Engineer: The target is an SH3 domain-containing protein from Streptosporangiales.

Target sequence: MHVRRATMTGLLMALSLSGPLTAQTAMAARLYDFAAQGVIIWSEPRAGSIRNGLGYAGQGFQSDRVDRHAHYQCDHFATDQWHHGRNVTTGVVGWVPACNLADPD

Starting antibody Fv, numbered sequentially along each chain: VH: QITLKESGPTLVKPTQTLTLTCTFSGFSLSSVEVGVSWIRQPPGKALEWLASIFGKDAKDNNPSLKSRLTVTKDTSKNQVVLTMTNMDPVDTATYYCARVVPAQGLGLGFDIWGQGTLVTVSS VL: DIQMTQSPSSLSTSVGDRVTITCRASQDIDIEVAWYQQKPGKAPKLLIYATSNLQSGVASRFSGSGSGTDFTFTISSLQPEDVATYFCQQALNGRFTFGQGTKLEIK

All structures and changes in binding here are predictions, not measurements.

True or false: heavy-chain Asp57→Tyr with light-chain Asn93→Tyr strengthens binding.

Analyst: False; predicted binding gets far weaker. Heavy-chain Asp57 has no stable contact, while light-chain Asn93, in CDR-L3, rests against target Ala36. The variant cannot be placed reliably on the target, and this design alone cannot separate the two replacements.

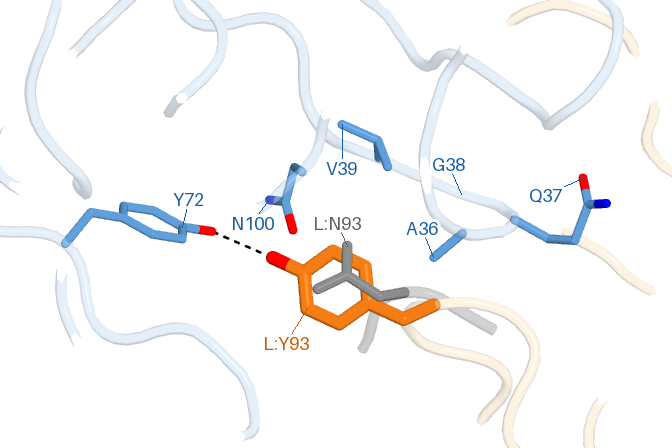
Light-chain Asn93→Tyr, old side chain gray and new orange, with target Ala36, Gln37, Gly38, Val39, Tyr72 and Asn100 in blue. The close-ups each come from a single predicted structure, whose polar contacts are dashed; the text follows the consensus of the predictions, so the two can differ.

Engineer: Does heavy-chain Gly107→Tyr make the binder stick better?

Analyst: Yes, it improves predicted binding and becomes the baseline. This CDR-H3 glycine only grazes target Leu54, whereas tyrosine lies against target Arg51. Heavy-chain Leu106 also settles against target Arg51 and Gly53, though light-chain Ile31 leaves that arginine. Aromatic rings pair well with arginine's flat, charged end, which may explain the gain.

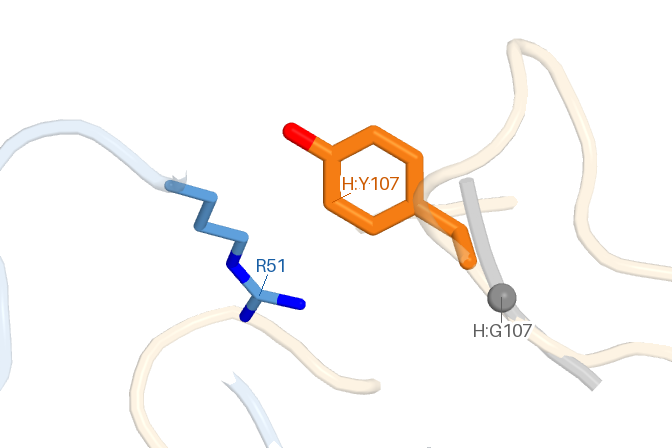
Heavy-chain Gly107→Tyr with target Arg51.

Engineer: Is binding preserved with heavy-chain Val32→Ser?

Analyst: Preserved and improved, by prediction, so the serine is kept. In CDR-H1, valine simply touches target Gln59, while serine hydrogen-bonds to it, plausibly a better match for a polar amide. Heavy-chain Ala58 also gains contact with target Ala57.

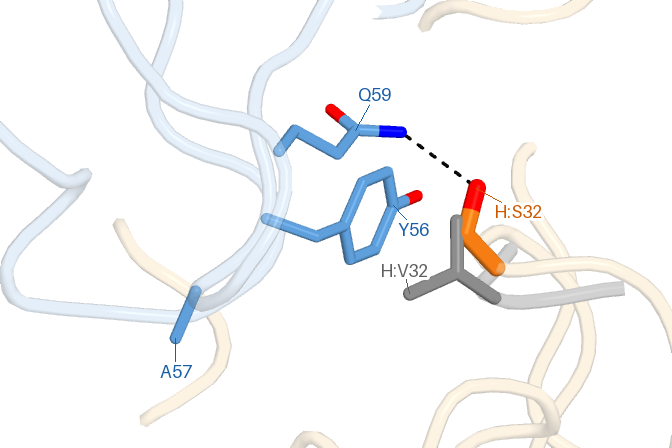
Heavy-chain Val32→Ser with target Tyr56, Ala57 and Gln59.

Engineer: Which better describes heavy-chain Ser32→Lys with heavy-chain Leu106→Lys: stronger than the baseline, or weaker?

Analyst: A far weaker predicted binder. The serine hydrogen-bonds to target Gln59, and the leucine lies against target Arg51 and Gly53, with a backbone hydrogen bond to the arginine. No dependable binding geometry emerges for the lysines. A positive charge beside target Arg51 could be repelled, but either replacement may be responsible.

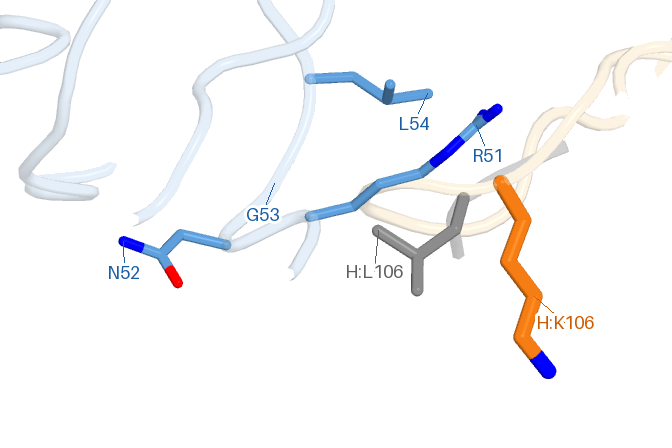
Heavy-chain Leu106→Lys, overlaid on the baseline pose, with target Arg51, Asn52, Gly53 and Leu54.

Engineer: Is light-chain Asn93→Tyr alone an improvement over the baseline?

Analyst: No, it is predicted to be a large step backward. The asparagine lightly brushes target Ala36 through Ile40, Tyr72 and Asn100. With tyrosine there is no trustworthy complex, perhaps because the ring is too large for that enclosed spot. This replacement could suffice to explain the first design's loss.

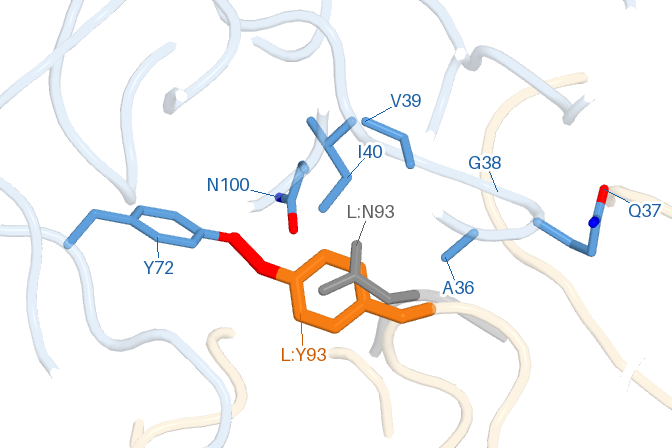
Light-chain Asn93→Tyr with target Ala36 through Ile40, Tyr72 and Asn100.

Engineer: True or false: heavy-chain Ala58→Trp strengthens binding.

Analyst: False; computed binding gets much weaker. This CDR-H2 alanine sits against target Ala57, and the tryptophan variant has no well-defined placement. A gap that suits a methyl group may have no room for an indole.

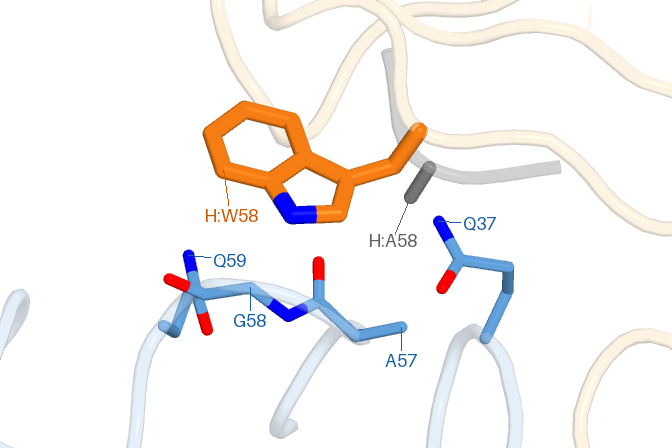
Heavy-chain Ala58→Trp with target Gln37, Ala57, Gly58 and Gln59.

Engineer: Does heavy-chain Ala58→Tyr with light-chain Gln27→His make the binder hold on better?

Analyst: No, it makes predicted binding far worse. In the baseline, the alanine meets target Ala57 and the CDR-L1 glutamine meets target Gln73. The new contacts are too uncertain to describe. Crowding at heavy-chain 58 would fit the tryptophan result, although the histidine may contribute.

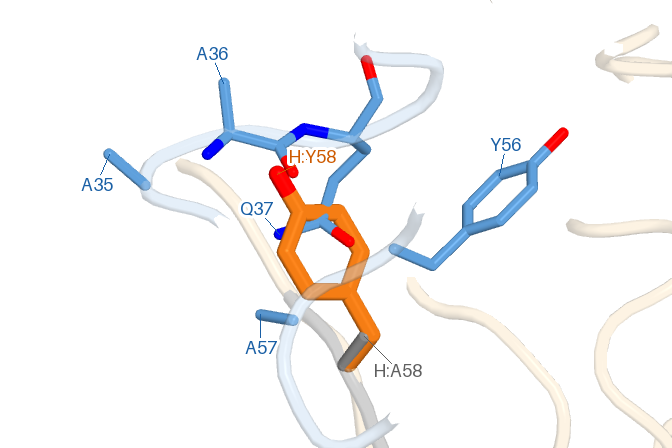
Heavy-chain Ala58→Tyr, overlaid on the baseline pose, with target Ala35, Ala36, Gln37, Tyr56 and Ala57.

Engineer: Is binding preserved with heavy-chain Ala58→Ser?

Analyst: Yes, predicted binding is essentially preserved. Serine keeps the contact with target Ala57 and adds a hydrogen bond to target Gln37, while heavy-chain Ser32 nestles against target Gln59. A small side chain seems tolerated, but the added contacts bring no clear benefit, so the baseline keeps alanine.

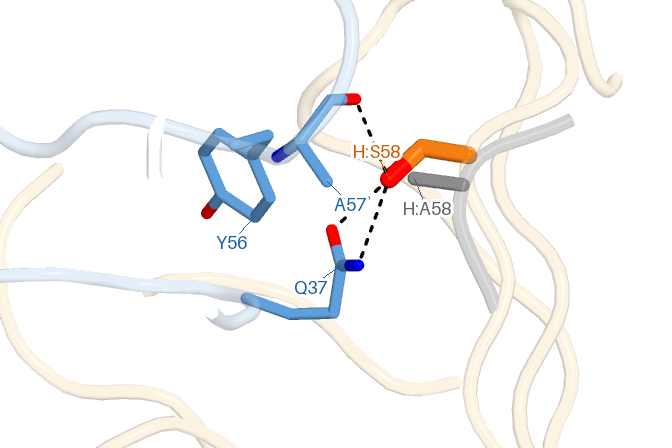
Heavy-chain Ala58→Ser with target Gln37, Tyr56 and Ala57.

Engineer: Is heavy-chain Phe54→Leu with light-chain Arg95→Gly a stronger binder than the baseline, or a weaker one?

Analyst: A much weaker one in the prediction. The CDR-H2 phenylalanine lies against target Gln37 and Tyr56, and the CDR-L3 arginine just reaches target Asp75. The variant yields no convincing complex. Lost aromatic contact, lost charge or a floppier loop could each matter.

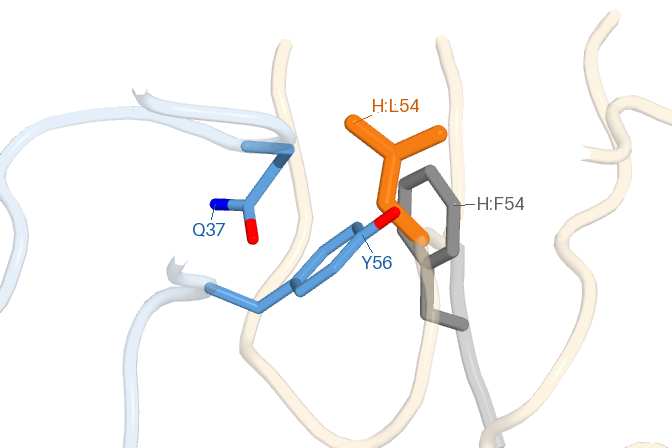
Heavy-chain Phe54→Leu, overlaid on the baseline pose, with target Gln37 and Tyr56.

Engineer: Is light-chain Asn93→Asp an improvement?

Analyst: No, on this baseline it is a large predicted setback. Asparagine skims target Ala36 through Ile40, Tyr72 and Asn100, while the aspartate variant cannot be positioned with any certainty. The two are nearly the same size, so bulk is an unlikely cause, and the contacts do not explain the loss.

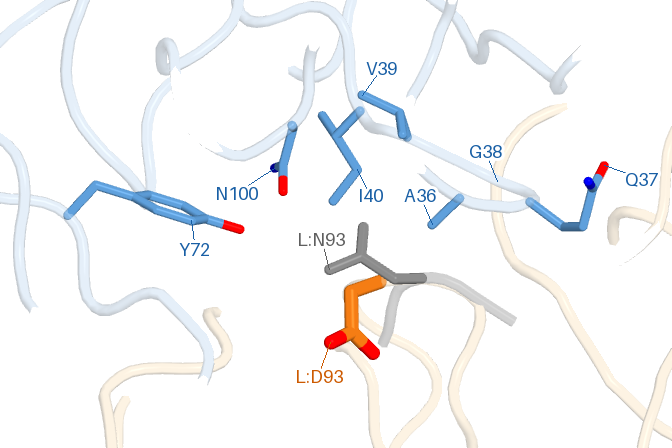
Light-chain Asn93→Asp with target Ala36 through Ile40, Tyr72 and Asn100.

Engineer: True or false: heavy-chain Glu33→Gly with light-chain Asp30→Asn strengthens binding.

Analyst: True, predicted binding improves greatly, and both enter the baseline. In CDR-H1, glycine gives up most of glutamate's contact with target Tyr56. In CDR-L1, asparagine trades aspartate's salt bridge with target Arg51 for a backbone hydrogen bond, keeps contact with target Trp42, and adds target Ala47 and Gly48.

Heavy-chain Lys59 gains a backbone hydrogen bond to target Gln37, and light-chain Ile29 takes over from light-chain Gln27 at target Gln73. Heavy-chain Ala58 leaves target Ala57, and heavy-chain Leu106 loses its hydrogen bond. Removing acidic groups may lower the cost of shedding water, but neither replacement can be credited alone.

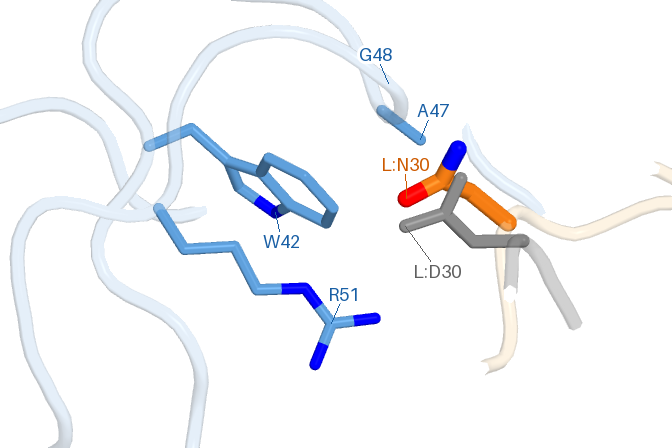
Light-chain Asp30→Asn with target Trp42, Ala47, Gly48 and Arg51.

Engineer: Does heavy-chain Pro102→Asp with light-chain Ile29→Phe make the binder stick better?

Analyst: No, modelled binding is far worse. The CDR-H3 proline only grazes target Leu54 and Tyr56, whereas aspartate touches and hydrogen-bonds to that tyrosine. Light-chain 29 moves from target Gln73 to Ala47. The binder shifts, losing the heavy-chain Lys59 bond to target Gln37, the heavy-chain Tyr107 contact with target Arg51 and the light-chain Asn30 contact with target Ala47. Proline may help shape its loop, though this pair cannot establish that.

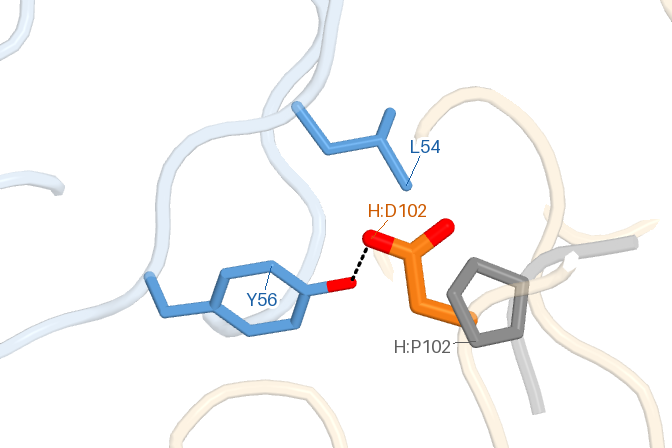
Heavy-chain Pro102→Asp with target Leu54 and Tyr56.

Engineer: Is binding preserved with light-chain Ile29→Val?

Analyst: No, it is predicted to fall sharply. Isoleucine reaches target Gln73, but the shorter valine holds no lasting contact. Light-chain Asn30 leaves target Ala47 and Gly48 and exchanges its backbone hydrogen bond to target Arg51 for another hydrogen bond. Light-chain Glu32 gains a salt bridge to that arginine, apparently too little to compensate.

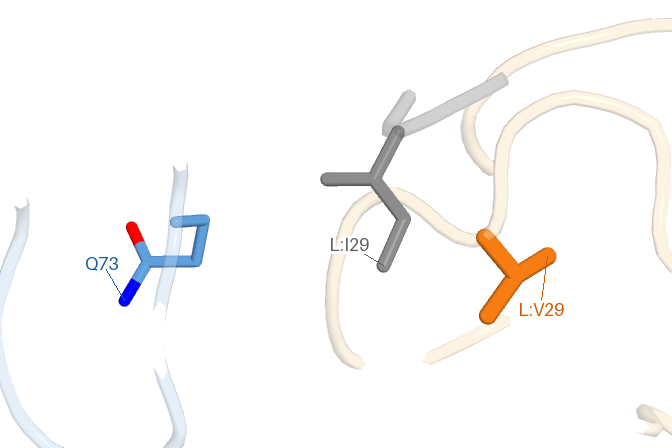
Light-chain Ile29→Val with target Gln73.

Engineer: Which describes heavy-chain Lys56→Tyr with heavy-chain Leu106→Thr: stronger or weaker?

Analyst: Far weaker, as computed. The CDR-H2 lysine has no persistent contact, while the leucine covers target Arg51 and Gly53. The variant finds no reliable fit. Both designs replacing this leucine fare badly, suggesting its nonpolar reach matters, but each carries a second replacement.

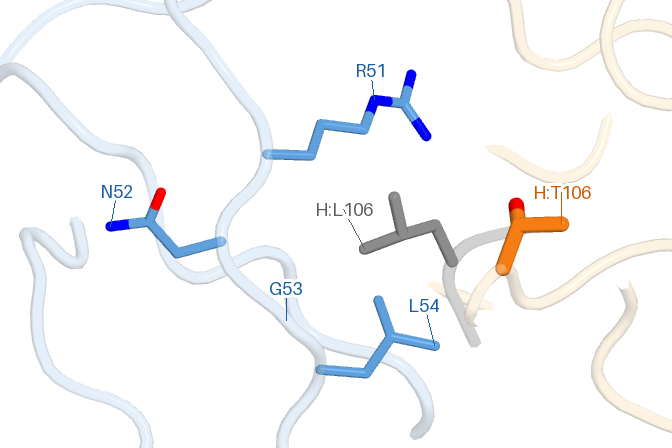
Heavy-chain Leu106→Thr, overlaid on the baseline pose, with target Arg51, Asn52, Gly53 and Leu54.

Engineer: Is light-chain Ile29→Phe with light-chain Asn93→Asp an improvement over the baseline?

Analyst: Yes, a predicted improvement, and both are kept. Phenylalanine trades target Gln73 for Ala47 and makes a backbone hydrogen bond to target Arg51. Asparagine touches target Ala36 and hydrogen-bonds to Asn100; aspartate instead touches target Val39 and hydrogen-bonds to target Tyr72, Asn100 and the Ile40 backbone. Heavy-chain Lys56 takes over the backbone bond to target Gln37 from heavy-chain Lys59 and meets target Ala57. Heavy-chain Ala58 reaches target Gln37, while light-chain Asn30 leaves target Ala47.

Both replacements appear in earlier designs that fare badly, so context seems decisive. Perhaps aspartate pays off only when the surrounding loops position it among hydrogen-bond donors.

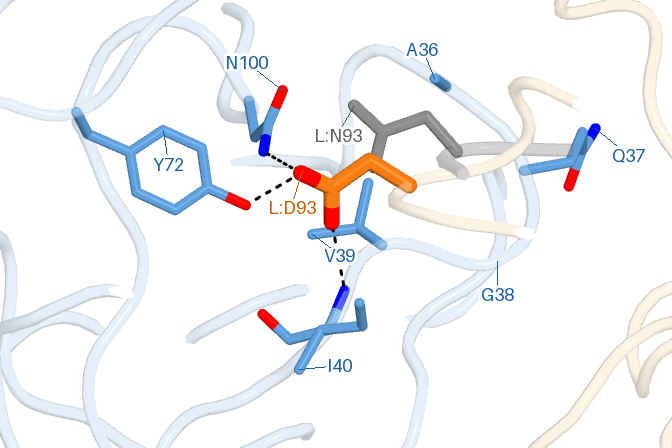
Light-chain Asn93→Asp with target Ala36 through Ile40, Tyr72 and Asn100.

Engineer: True or false: heavy-chain Asp60→Glu strengthens binding.

Analyst: False; expected binding gets far weaker. This CDR-H2 aspartate touches target Gln37 and hydrogen-bonds to its backbone. Glutamate touches target Ala36 and Gln37 without that bond. Heavy-chain Lys56 loses its hold on target Gln37 and Ala57, and light-chain Leu92 leaves target Ile40. With charge unchanged, the extra length is the likely cause.

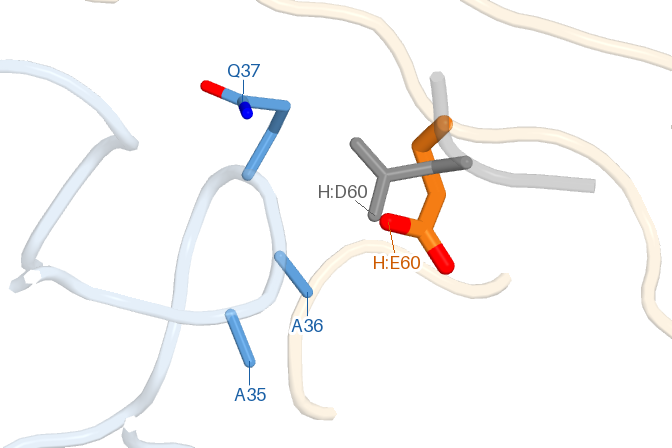
Heavy-chain Asp60→Glu with target Ala35, Ala36 and Gln37.

Engineer: Which design is best overall?

Analyst: The one carrying heavy-chain Val32→Ser, Glu33→Gly and Gly107→Tyr with light-chain Ile29→Phe, Asp30→Asn and Asn93→Asp. It is predicted to bind far better than the start, with a confidently modelled interface.

Its sequence: VH: QITLKESGPTLVKPTQTLTLTCTFSGFSLSSSGVGVSWIRQPPGKALEWLASIFGKDAKDNNPSLKSRLTVTKDTSKNQVVLTMTNMDPVDTATYYCARVVPAQGLYLGFDIWGQGTLVTVSS VL: DIQMTQSPSSLSTSVGDRVTITCRASQDFNIEVAWYQQKPGKAPKLLIYATSNLQSGVASRFSGSGSGTDFTFTISSLQPEDVATYFCQQALDGRFTFGQGTKLEIK

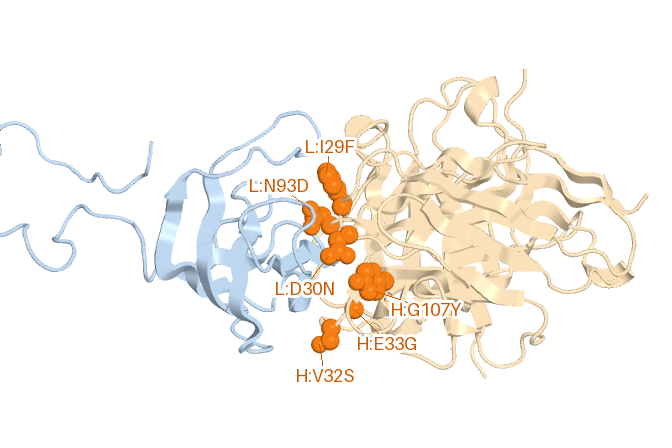
The final complex, target pale blue and binder pale orange, with side chains that differ from the start as orange spheres.

Engineer: What does this target want from a binder?

Analyst: The predictions favor surrounding target Arg51 with aromatic and nonpolar side chains, heavy-chain Tyr107 and Leu106, plus backbone hydrogen bonds from light-chain Phe29, Asn30 and Ala91. At target Gln37, they favor an aromatic heavy-chain Phe54, a short heavy-chain Asp60, and backbone bonds from heavy-chain Lys56 and light-chain Gly94. Light-chain Leu92 covers target Ile40 and Trp42, and light-chain Arg95 pairs with target Asp75.

They also favor a small polar residue at heavy-chain 32, a small one at heavy-chain 58, and a compact hydrogen-bonding one at light-chain 93, where aspartate succeeds only alongside other replacements. They disfavor large rings at heavy-chain 58 and light-chain 93, valine at light-chain 29 and glutamate at heavy-chain 60. Less certainly, since the evidence comes from paired replacements, they argue against disturbing heavy-chain Phe54, Pro102 and Leu106.